# Mutating a nanobody against a J domain-containing protein

The target, a J domain-containing protein or possibly one domain of it: MIQGLEYSDFEKALTTLGVVAKTDKKTLHKLYLALSKEFHPDAPNGDTAKFQEINDAYQLVKVYMENYRFDFDEAEFKKQYPFSKSDWLCGR

The starting nanobody, numbered sequentially along its chain: QLQLVESGGGLVQAGGSMRLSCAASGTIISNQMGWHRQAPGKQRELVAKIIIKIKIFDDSVKGRFTISRDNTKNTVYLQMNSLKVEDTAVYYCAAWPFDGDEPSYWGQGTQVTVSS

This is the structural model for those sequences.
């Protein structure tokens, strides 16, 4: 059971991480690592408050991803793989 | 490093209430903290955790336990209501690293015993 996950907080987290388009888990982690390195307290541009904000944002988005409820129907599948037979087969 | 100090355990009758506290100290304080419990002969299991203001509970304690955080004291509380004999366990405070799926920091544990 999850309590307290609000869209306004989720939207702020996405903005903090620089998520601007559809992405995958690996790309999201790379965005997080880049920001974390930049603002780490020991870095030239270090900022403890910003570093914590970045970590909080990433953890919030992880909660969303880890508790996502998938639909396993054809329509949902095609959102990821929306190709026709001609798109998949060479030499149409 | 992060250090965790638990308090508040003891003996309570079934149907009763108890509040556990976990004070955190260190150079970087994790925003993901929670409670696990281990009953005799069983594996340690997550009871509840708090991530900023997001609260996650095991289904076995849903509606009976609440979790809260006082950021001014860096302390996490587990309020346990309507206690059952099945809640008898050693309760451990835990904290997660910022980029990790498993807790890296543990308290020493506090015994909670619920008598019928």
């Amino acid at each position: 059971m999850i309590q307290g996950l609000e869209y306004s907080d989720f939207e702020k987290a996405l903005t903090t991480l620089g998520v601007v388009a559809k992405t995958d888990k690996k790309t999201l982690h790379k965005l997080y690592l880049a920001l974390s390195k930049e603002f780490h307290p020991d870095a030239p541009n270090g900022d403890t408050a910003k570093f914590q904000e970045i970590n909080d944002a990433y953890q919030l988005v992880k909660v969303y991803m880890e508790n996502y409820r998938f639909d396993f129907d054809e329509a949902e599948f095609k959102k990821q793989y929306p190709f026709s037979k001609s798109d998949w087969l060479c030499g149409r | 490093q992060l250090q965790l100090v638990e308090s508040g355990g003891g003996l309570v009758q079934a149907g009763g209430s108890m509040r556990l506290s976990c004070a955190a100290s260190g150079t970087i304080i994790s925003n993901q903290m929670g409670w696990h419990r281990q009953a005799p002969g069983k594996q340690r299991e997550l009871v509840a955790k708090i991530i900023i203001k997001i609260k996650i509970f095991d289904d076995s304690v849903k509606g009976r336990f609440t979790i809260s955080r006082d950021n001014t004291k860096n302390t996490v509380y587990l309020q346990m209501n309507s206690l059952k004999v099945e809640d008898t366990a050693v309760y451990y405070c835990a904290a997660w690293p910022f980029d990790g799926d498993e807790p890296s920091y543990w308290g020493q544990g506090t015994q909670v015993t619920v008598s019928s």

All structures and outcomes here are computed predictions, untested by experiment.

## Round 1: I56V and F57Y

In the binder's CDR2, I56 rests against target I2 and V63, while F57 touches target M1 and shares a backbone hydrogen bond with it. Does I56V with F57Y tend to improve or spoil predicted binding?

It tends to spoil it, and the starting design remains the running best. The variant has no reliable placement on the target. A shorter side chain at 56 or an added hydroxyl at 57 may disturb the hydrophobic fit.

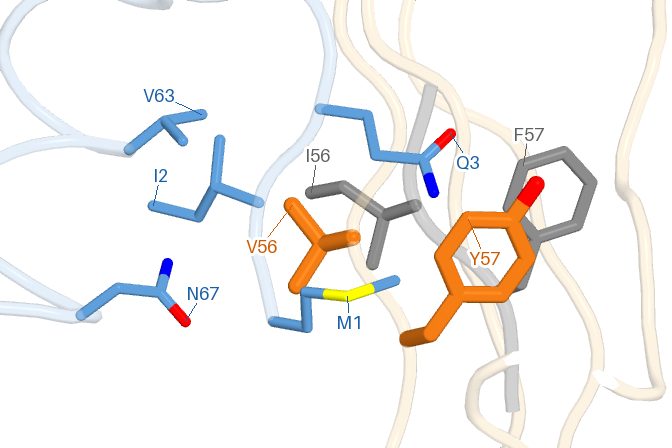
I56V and F57Y, with old side chains in gray, new ones in orange, and target M1, I2, Q3 and V63 in blue. Dashes in these pictures mark polar contacts in a single prediction; the description keeps to bonds found in a majority of the models.

## Round 2: I29L, F98R and D99R

Binder I29, in CDR1, grazes target Q52. In CDR3, F98 lies against target F51 and N55 and has a backbone hydrogen bond to Q59, while binder D99 hydrogen-bonds to target H29 and touches Y32. Are I29L, F98R and D99R together a predicted gain, a loss or neutral?

A large loss, with no dependable bound structure. Two long, positive side chains may be poor substitutes for a ring and an acid, but no mutation can be blamed individually.

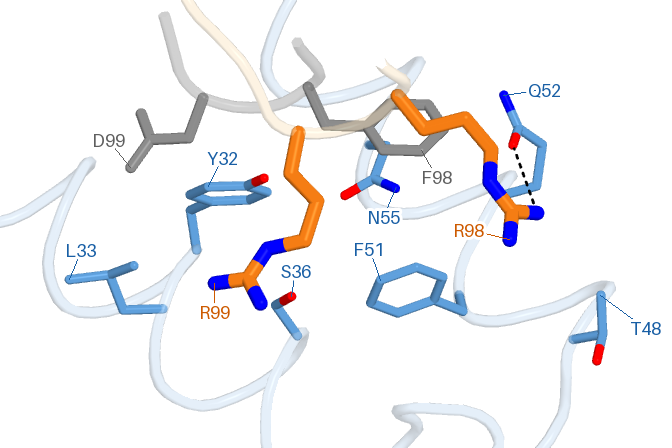
F98R and D99R with target Y32, F51 and N55.

## Round 3: P97E

P97, in the binder's CDR3, only brushes target Q59. Is the P97E variant predicted to be the better binder?

No, it is predicted to be worse, and its placement is uncertain. So faint a contact does not explain the result; proline's rigidity may help shape the loop.

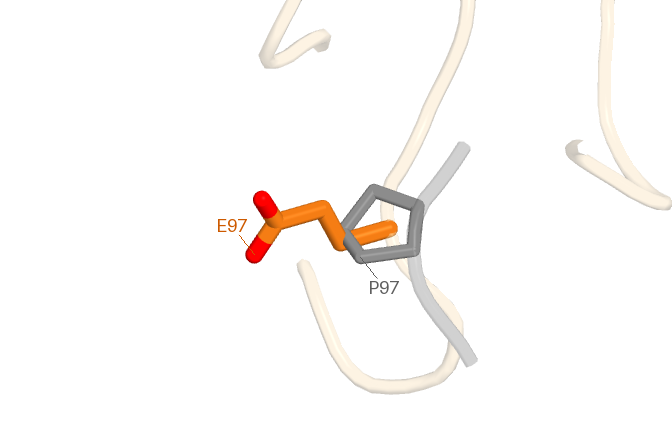
P97E, with no target residue near enough to be drawn.

## Round 4: I52Y

Binder I52, in CDR2, leans on D56 in a target helix. If we swap in I52Y, is the binder expected to hold on any differently?

Yes, its predicted hold weakens, and no clear binding arrangement emerges. The tyrosine ring may be too bulky for the space beside the helix.

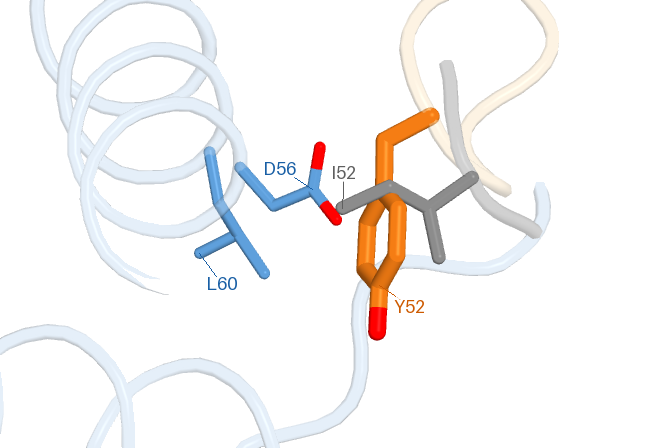
I52Y with target D56 and L60.

## Round 5: I56R

Binder I56 meets both I2 on a target strand and V63 on a target helix. Does I56R tend to improve or spoil predicted binding?

It spoils it badly, leaving no trustworthy complex. The likely reason is that arginine brings a long, charged side chain to a nonpolar patch, where shedding its water is costly.

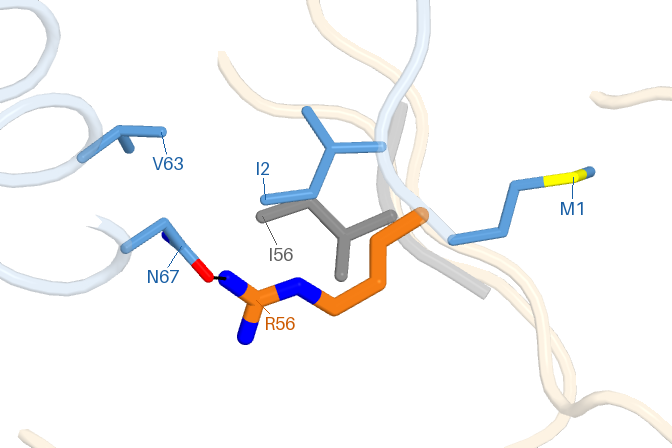
I56R with target M1, I2, V63 and N67.

## Round 6: I29S and K55T

Binder I29 lightly touches target Q52, and K55 in CDR2 pairs backbone to backbone with target Q3. Would you label I29S with K55T a gain, a loss or neutral?

A predicted loss, with the binder's position unresolved. Threonine can make the same backbone bond as lysine, so the old contacts offer no clear explanation.

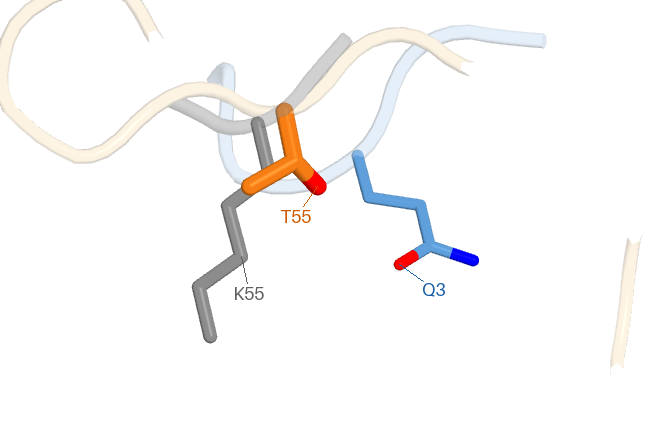
K55T with target Q3.

## Round 7: I29R, D99K and D101T

Binder I29 sits at the edge of target Q52. In CDR3, D99 hydrogen-bonds to target H29, and D101 forms a salt bridge with target K62. Is the variant with I29R, D99K and D101T predicted to bind better?

No, it is predicted to be far worse and cannot be placed reliably. It removes two acids and adds two positive charges, which plausibly makes the approach to target K62 unfavorable.

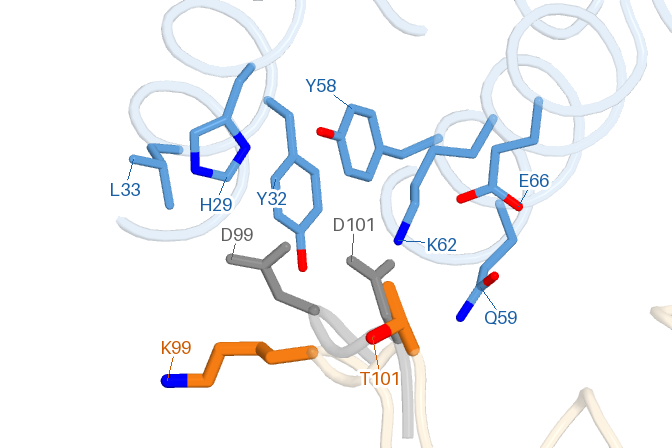
D99K and D101T with target H29, Y32, K62 and E66.

## Round 8: N31I

N31, in the binder's CDR1, rests on target D56 and hydrogen-bonds to it. With N31I swapped in, does the modelled grip change?

Yes, it loosens, and the new contacts are uncertain. Isoleucine's side chain cannot donate a hydrogen bond, so it is probably a poorer neighbor for the target's carboxylate.

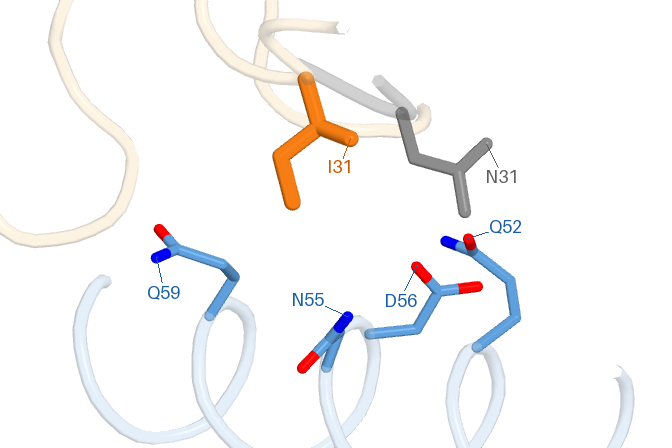
N31I with target Q52, N55, D56 and Q59.

## Round 9: N31H, D99S and D101W

Binder N31, D99 and D101 make polar links to target D56, H29 and K62, respectively. Do N31H, D99S and D101W together tend to improve or spoil predicted binding?

They spoil it severely, and no convincing complex forms. As in round 7, both of these CDR3 acids disappear, which may matter, although the bulky new rings could also contribute.

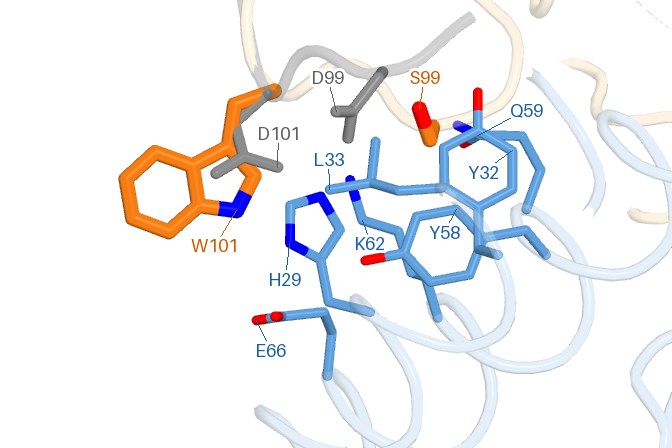
D99S and D101W, laid onto the earlier design's pose, with target H29, Y32, K62 and E66.

## Round 10: I54M

I54, in the binder's CDR2, nestles against target L5 and L60. Is I54M a gain, a loss or neutral for predicted binding?

A loss, with no well-defined bound position. Methionine is also hydrophobic, which suggests that the site favors isoleucine's branched shape over a longer, more flexible chain.

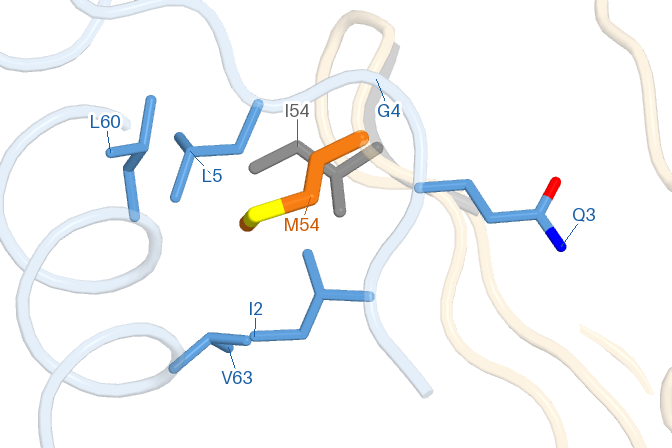
I54M with target L5, L60 and V63.

## Round 11: F57V

Binder F57 lies against target M1, and their backbones share a hydrogen bond. Is F57V predicted to make the better binder?

No, it is predicted to be worse, with an unsettled placement. Valine could keep the backbone bond, so the missing surface of the ring is a likelier cause.

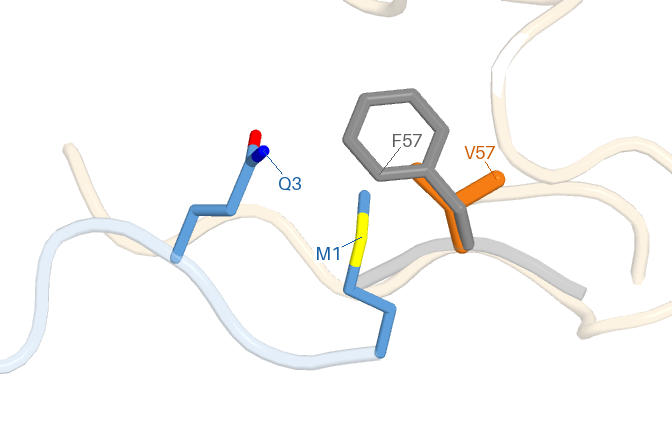
F57V with target M1 and Q3.

## Round 12: Q32P and I51V

Binder Q32, in CDR1, hydrogen-bonds to target Q59, while I51 in CDR2 just reaches target Q59 and V63. If we swap in Q32P and I51V, does the binder hold on any differently?

Yes, it is predicted to hold on better, and this variant becomes the running best. V51 settles against target V63, P32 only skims target Q59, and binder F98 gains contact with target Y32 and Q59. Gone are Q32's hydrogen bond, N31's bond to target D56 and D101's salt bridge. A closer fit may outweigh those polar links, though neither mutation can claim the credit alone.

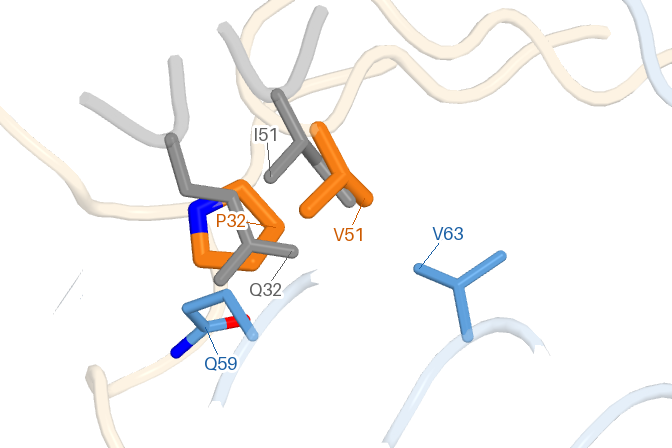
Q32P and I51V with target Q59 and V63.

## Round 13: S30L and D99P

In the running best, S30 in CDR1 grazes target D56, while binder D99 hydrogen-bonds to target H29 and now forms a salt bridge with target K62. Is S30L with D99P a gain, a loss or neutral?

A large predicted loss, without a reliable structure to inspect. Proline removes the acid and constrains the backbone, while leucine may fit poorly at 30; either could be responsible.

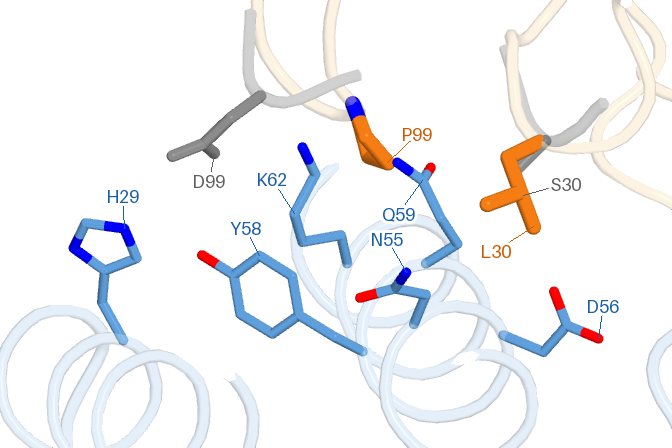
S30L and D99P, laid onto the earlier design's pose, with target H29, D56 and K62.

## Round 14: F98P

Binder F98 contacts target Y32, N55 and Q59, with backbone hydrogen bonds to target Q59 and K62. Is the F98P variant predicted to be the better binder?

Yes, it is predicted to be better, and F98P joins the running best. P98 keeps only the backbone bond to target Q59. Elsewhere, binder S30 gains a backbone bond to that same glutamine, binder I56 closes onto target V63, and binder D99 onto target Y32. Proline may stiffen CDR3, or losing the ring may let the other loops sit closer.

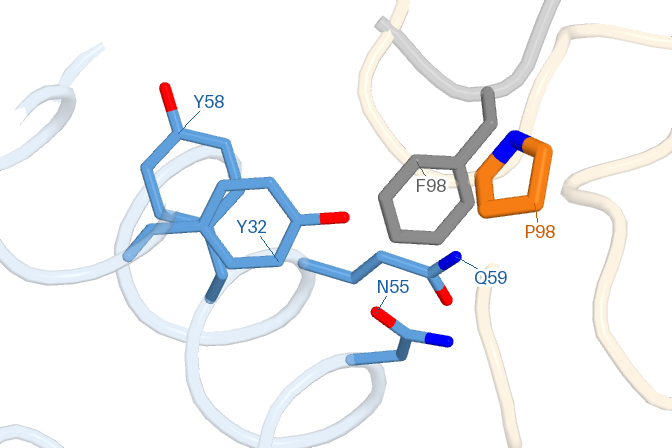
F98P with target Y32, N55, Y58 and Q59.

## Round 15: F57T, D99V and D101E

Binder F57 now covers target M1 and Q3. Binder D99 touches target Y32 and Y58 and has a backbone bond to target K62, with which binder D101 again forms a salt bridge, close to the negative target E66. Do F57T, D99V and D101E tend to improve or spoil predicted binding?

They tend to spoil it. T57 keeps only the backbone bond to target M1, while V99 still touches both tyrosines. Target K62 loses the salt bridge and its backbone bonds with binder positions 99 and 100, yet E101 stays near target E66. Weaker contacts in both loops probably contribute.

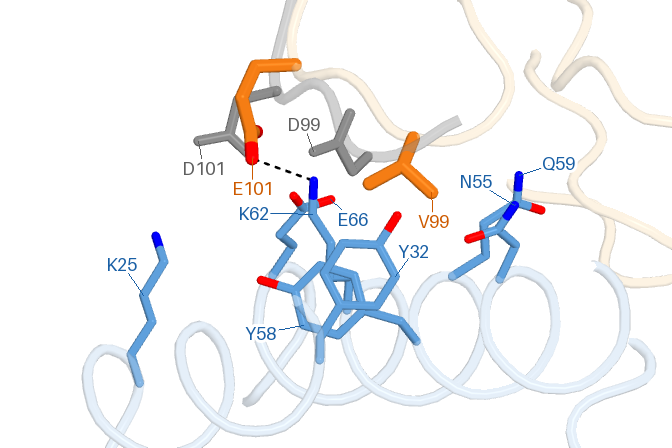
D99V and D101E with target Y32, Y58, K62 and E66.

## Round 16: S30I and I54V

Binder S30 hydrogen-bonds to target Q52 and, through its backbone, to Q59. Binder I54 fits against target L5, L60 and V63. How would you label S30I with I54V: gain, loss or neutral?

A predicted loss. I30 rests on target Q52 and keeps the backbone bond, but V54 reaches only target L5, and binder D99 loses its backbone bond to target K62. The shorter valine probably underfills the hydrophobic patch, though it is not tested alone.

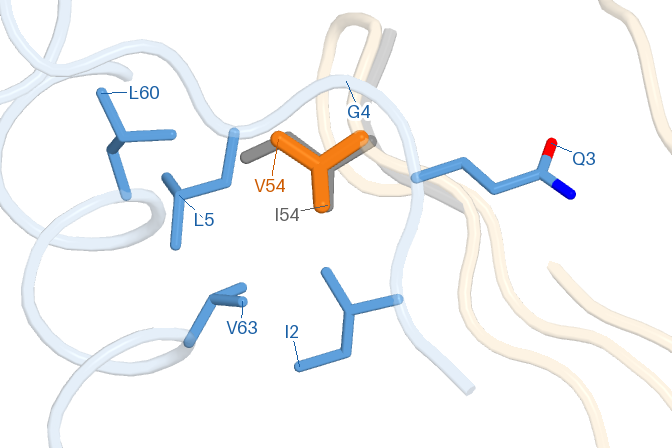
I54V with target L5, L60 and V63.

## Round 17: P32N, K55T and P98F

Binder P32 now sits against target Q59, to which binder P98 makes a backbone bond, and binder K55 pairs with the backbone of target Q3. Is the variant with P32N, K55T and P98F predicted to bind better?

No, it is predicted to be far worse, with no secure placement. It undoes the favorable F98P and removes a second proline, perhaps loosening both loops. K55T, also part of round 6, may add to the damage.

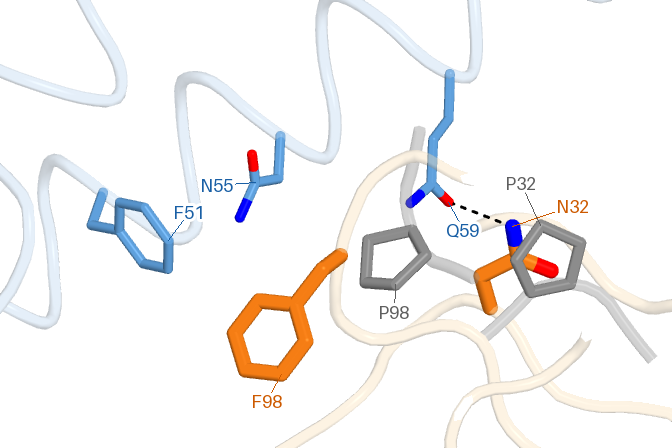
P32N and P98F with target F51, N55 and Q59.

## Round 18: I29S, S30I and I52V

Binder I29 makes glancing contact with target Q52, binder S30 hydrogen-bonds to it, and binder I52 leans on target D56. If we swap in I29S, S30I and I52V, does the predicted hold change?

Yes, it tightens, and all three enter the running best. S29 makes both side-chain and backbone hydrogen bonds to target Q52. I30 spreads across target F51, Q52 and N55 while keeping its backbone bond to Q59, and V52 still meets target D56. Binder D99 trades its backbone bond to target K62 for a hydrogen bond to target H29.

I29S and S30I each appear in an earlier losing variant with other partners. Here they may cooperate, with serine taking over the polar role while isoleucine adds packing, but a contribution from I52V cannot be excluded.

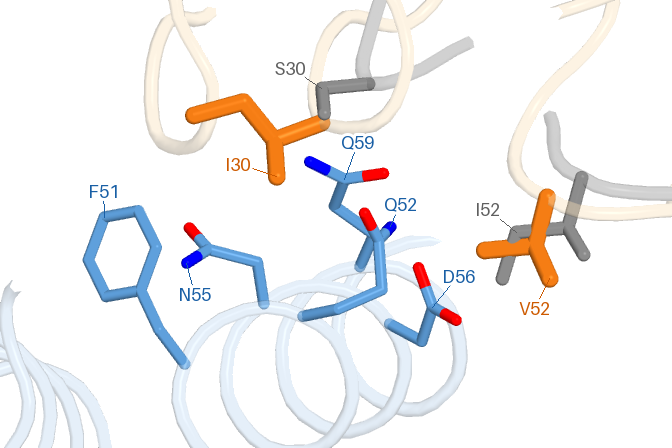
S30I and I52V with target F51, Q52, N55, D56 and Q59.

## Round 19: I30L, P32K and D101E

Binder I30 lies along target F51, Q52 and N55, binder P32 touches target Q59, and binder D101 pairs with target K62. Do I30L, P32K and D101E tend to improve or spoil predicted binding?

They spoil it greatly, so the running best stands. L30 finds no lasting contact, and binder S29 loses its bonds to target Q52. K32 touches target Q59 but brings positive charge near target K62, while E101 loses the salt bridge and remains near target E66. Binder N31 regains its bond to target D56, apparently too little to offset lost packing and charge repulsion.

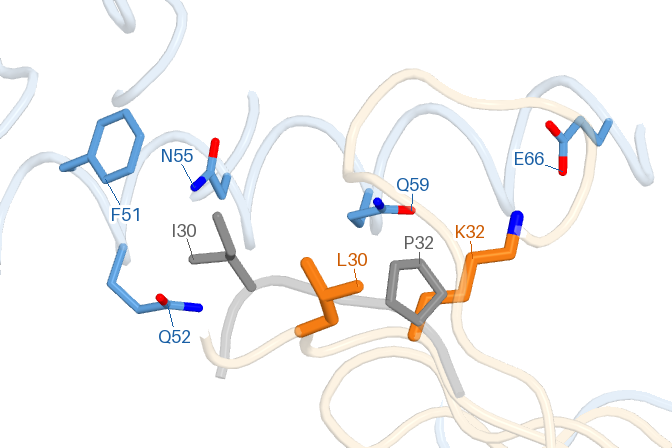
I30L and P32K with target F51, Q52, N55 and Q59.

## What this target wants from a binder

The best design overall comes from round 18 and carries I29S, S30I, Q32P, I51V, I52V and F98P: QLQLVESGGGLVQAGGSMRLSCAASGTISINPMGWHRQAPGKQRELVAKIVVKIKIFDDSVKGRFTISRDNTKNTVYLQMNSLKVEDTAVYYCAAWPPDGDEPSYWGQGTQVTVSS

It is predicted to bind far better than the starting design, with a confidently modelled interface.

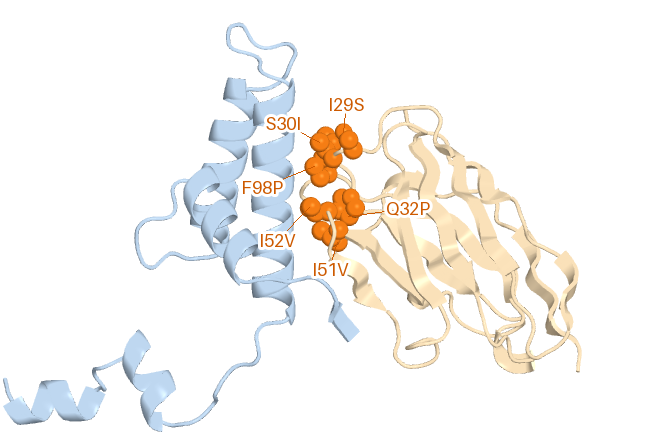
The final complex, with the target in pale blue, the binder in pale orange and side chains that differ from the start as orange spheres.

In CDR2, the predictions favor backbone pairing of binder K55 and F57 with the target's first strand, supported by hydrophobic side chains: isoleucine at 54 and 56 against target I2, L5, L60 and V63, and phenylalanine at 57 over target M1. Compact valines at 51 and 52 suit the helix surface. Binder K53 forms a salt bridge with target D9 and the binder's framework K62 touches target M1, though neither is tested.

In CDR1, they favor a small hydrogen-bonding residue at 29 for target Q52, isoleucine at 30 against target F51 and N55, and proline at 32 beside target Q59, all supported only in combination. In CDR3, they favor prolines at 97 and 98, each backed by a single mutation, and aspartates at 99 and 101 facing target H29 and K62.

The predictions argue against positive charge at binder position 56, a bulky ring at 52, methionine at 54, a small residue at 57 and isoleucine at 31. With less certainty, since these changes come in groups, they also disfavor leucine at 30, valine at 54, threonine at 55, glutamate at 101 and added positive charge in CDR3 or near target K62.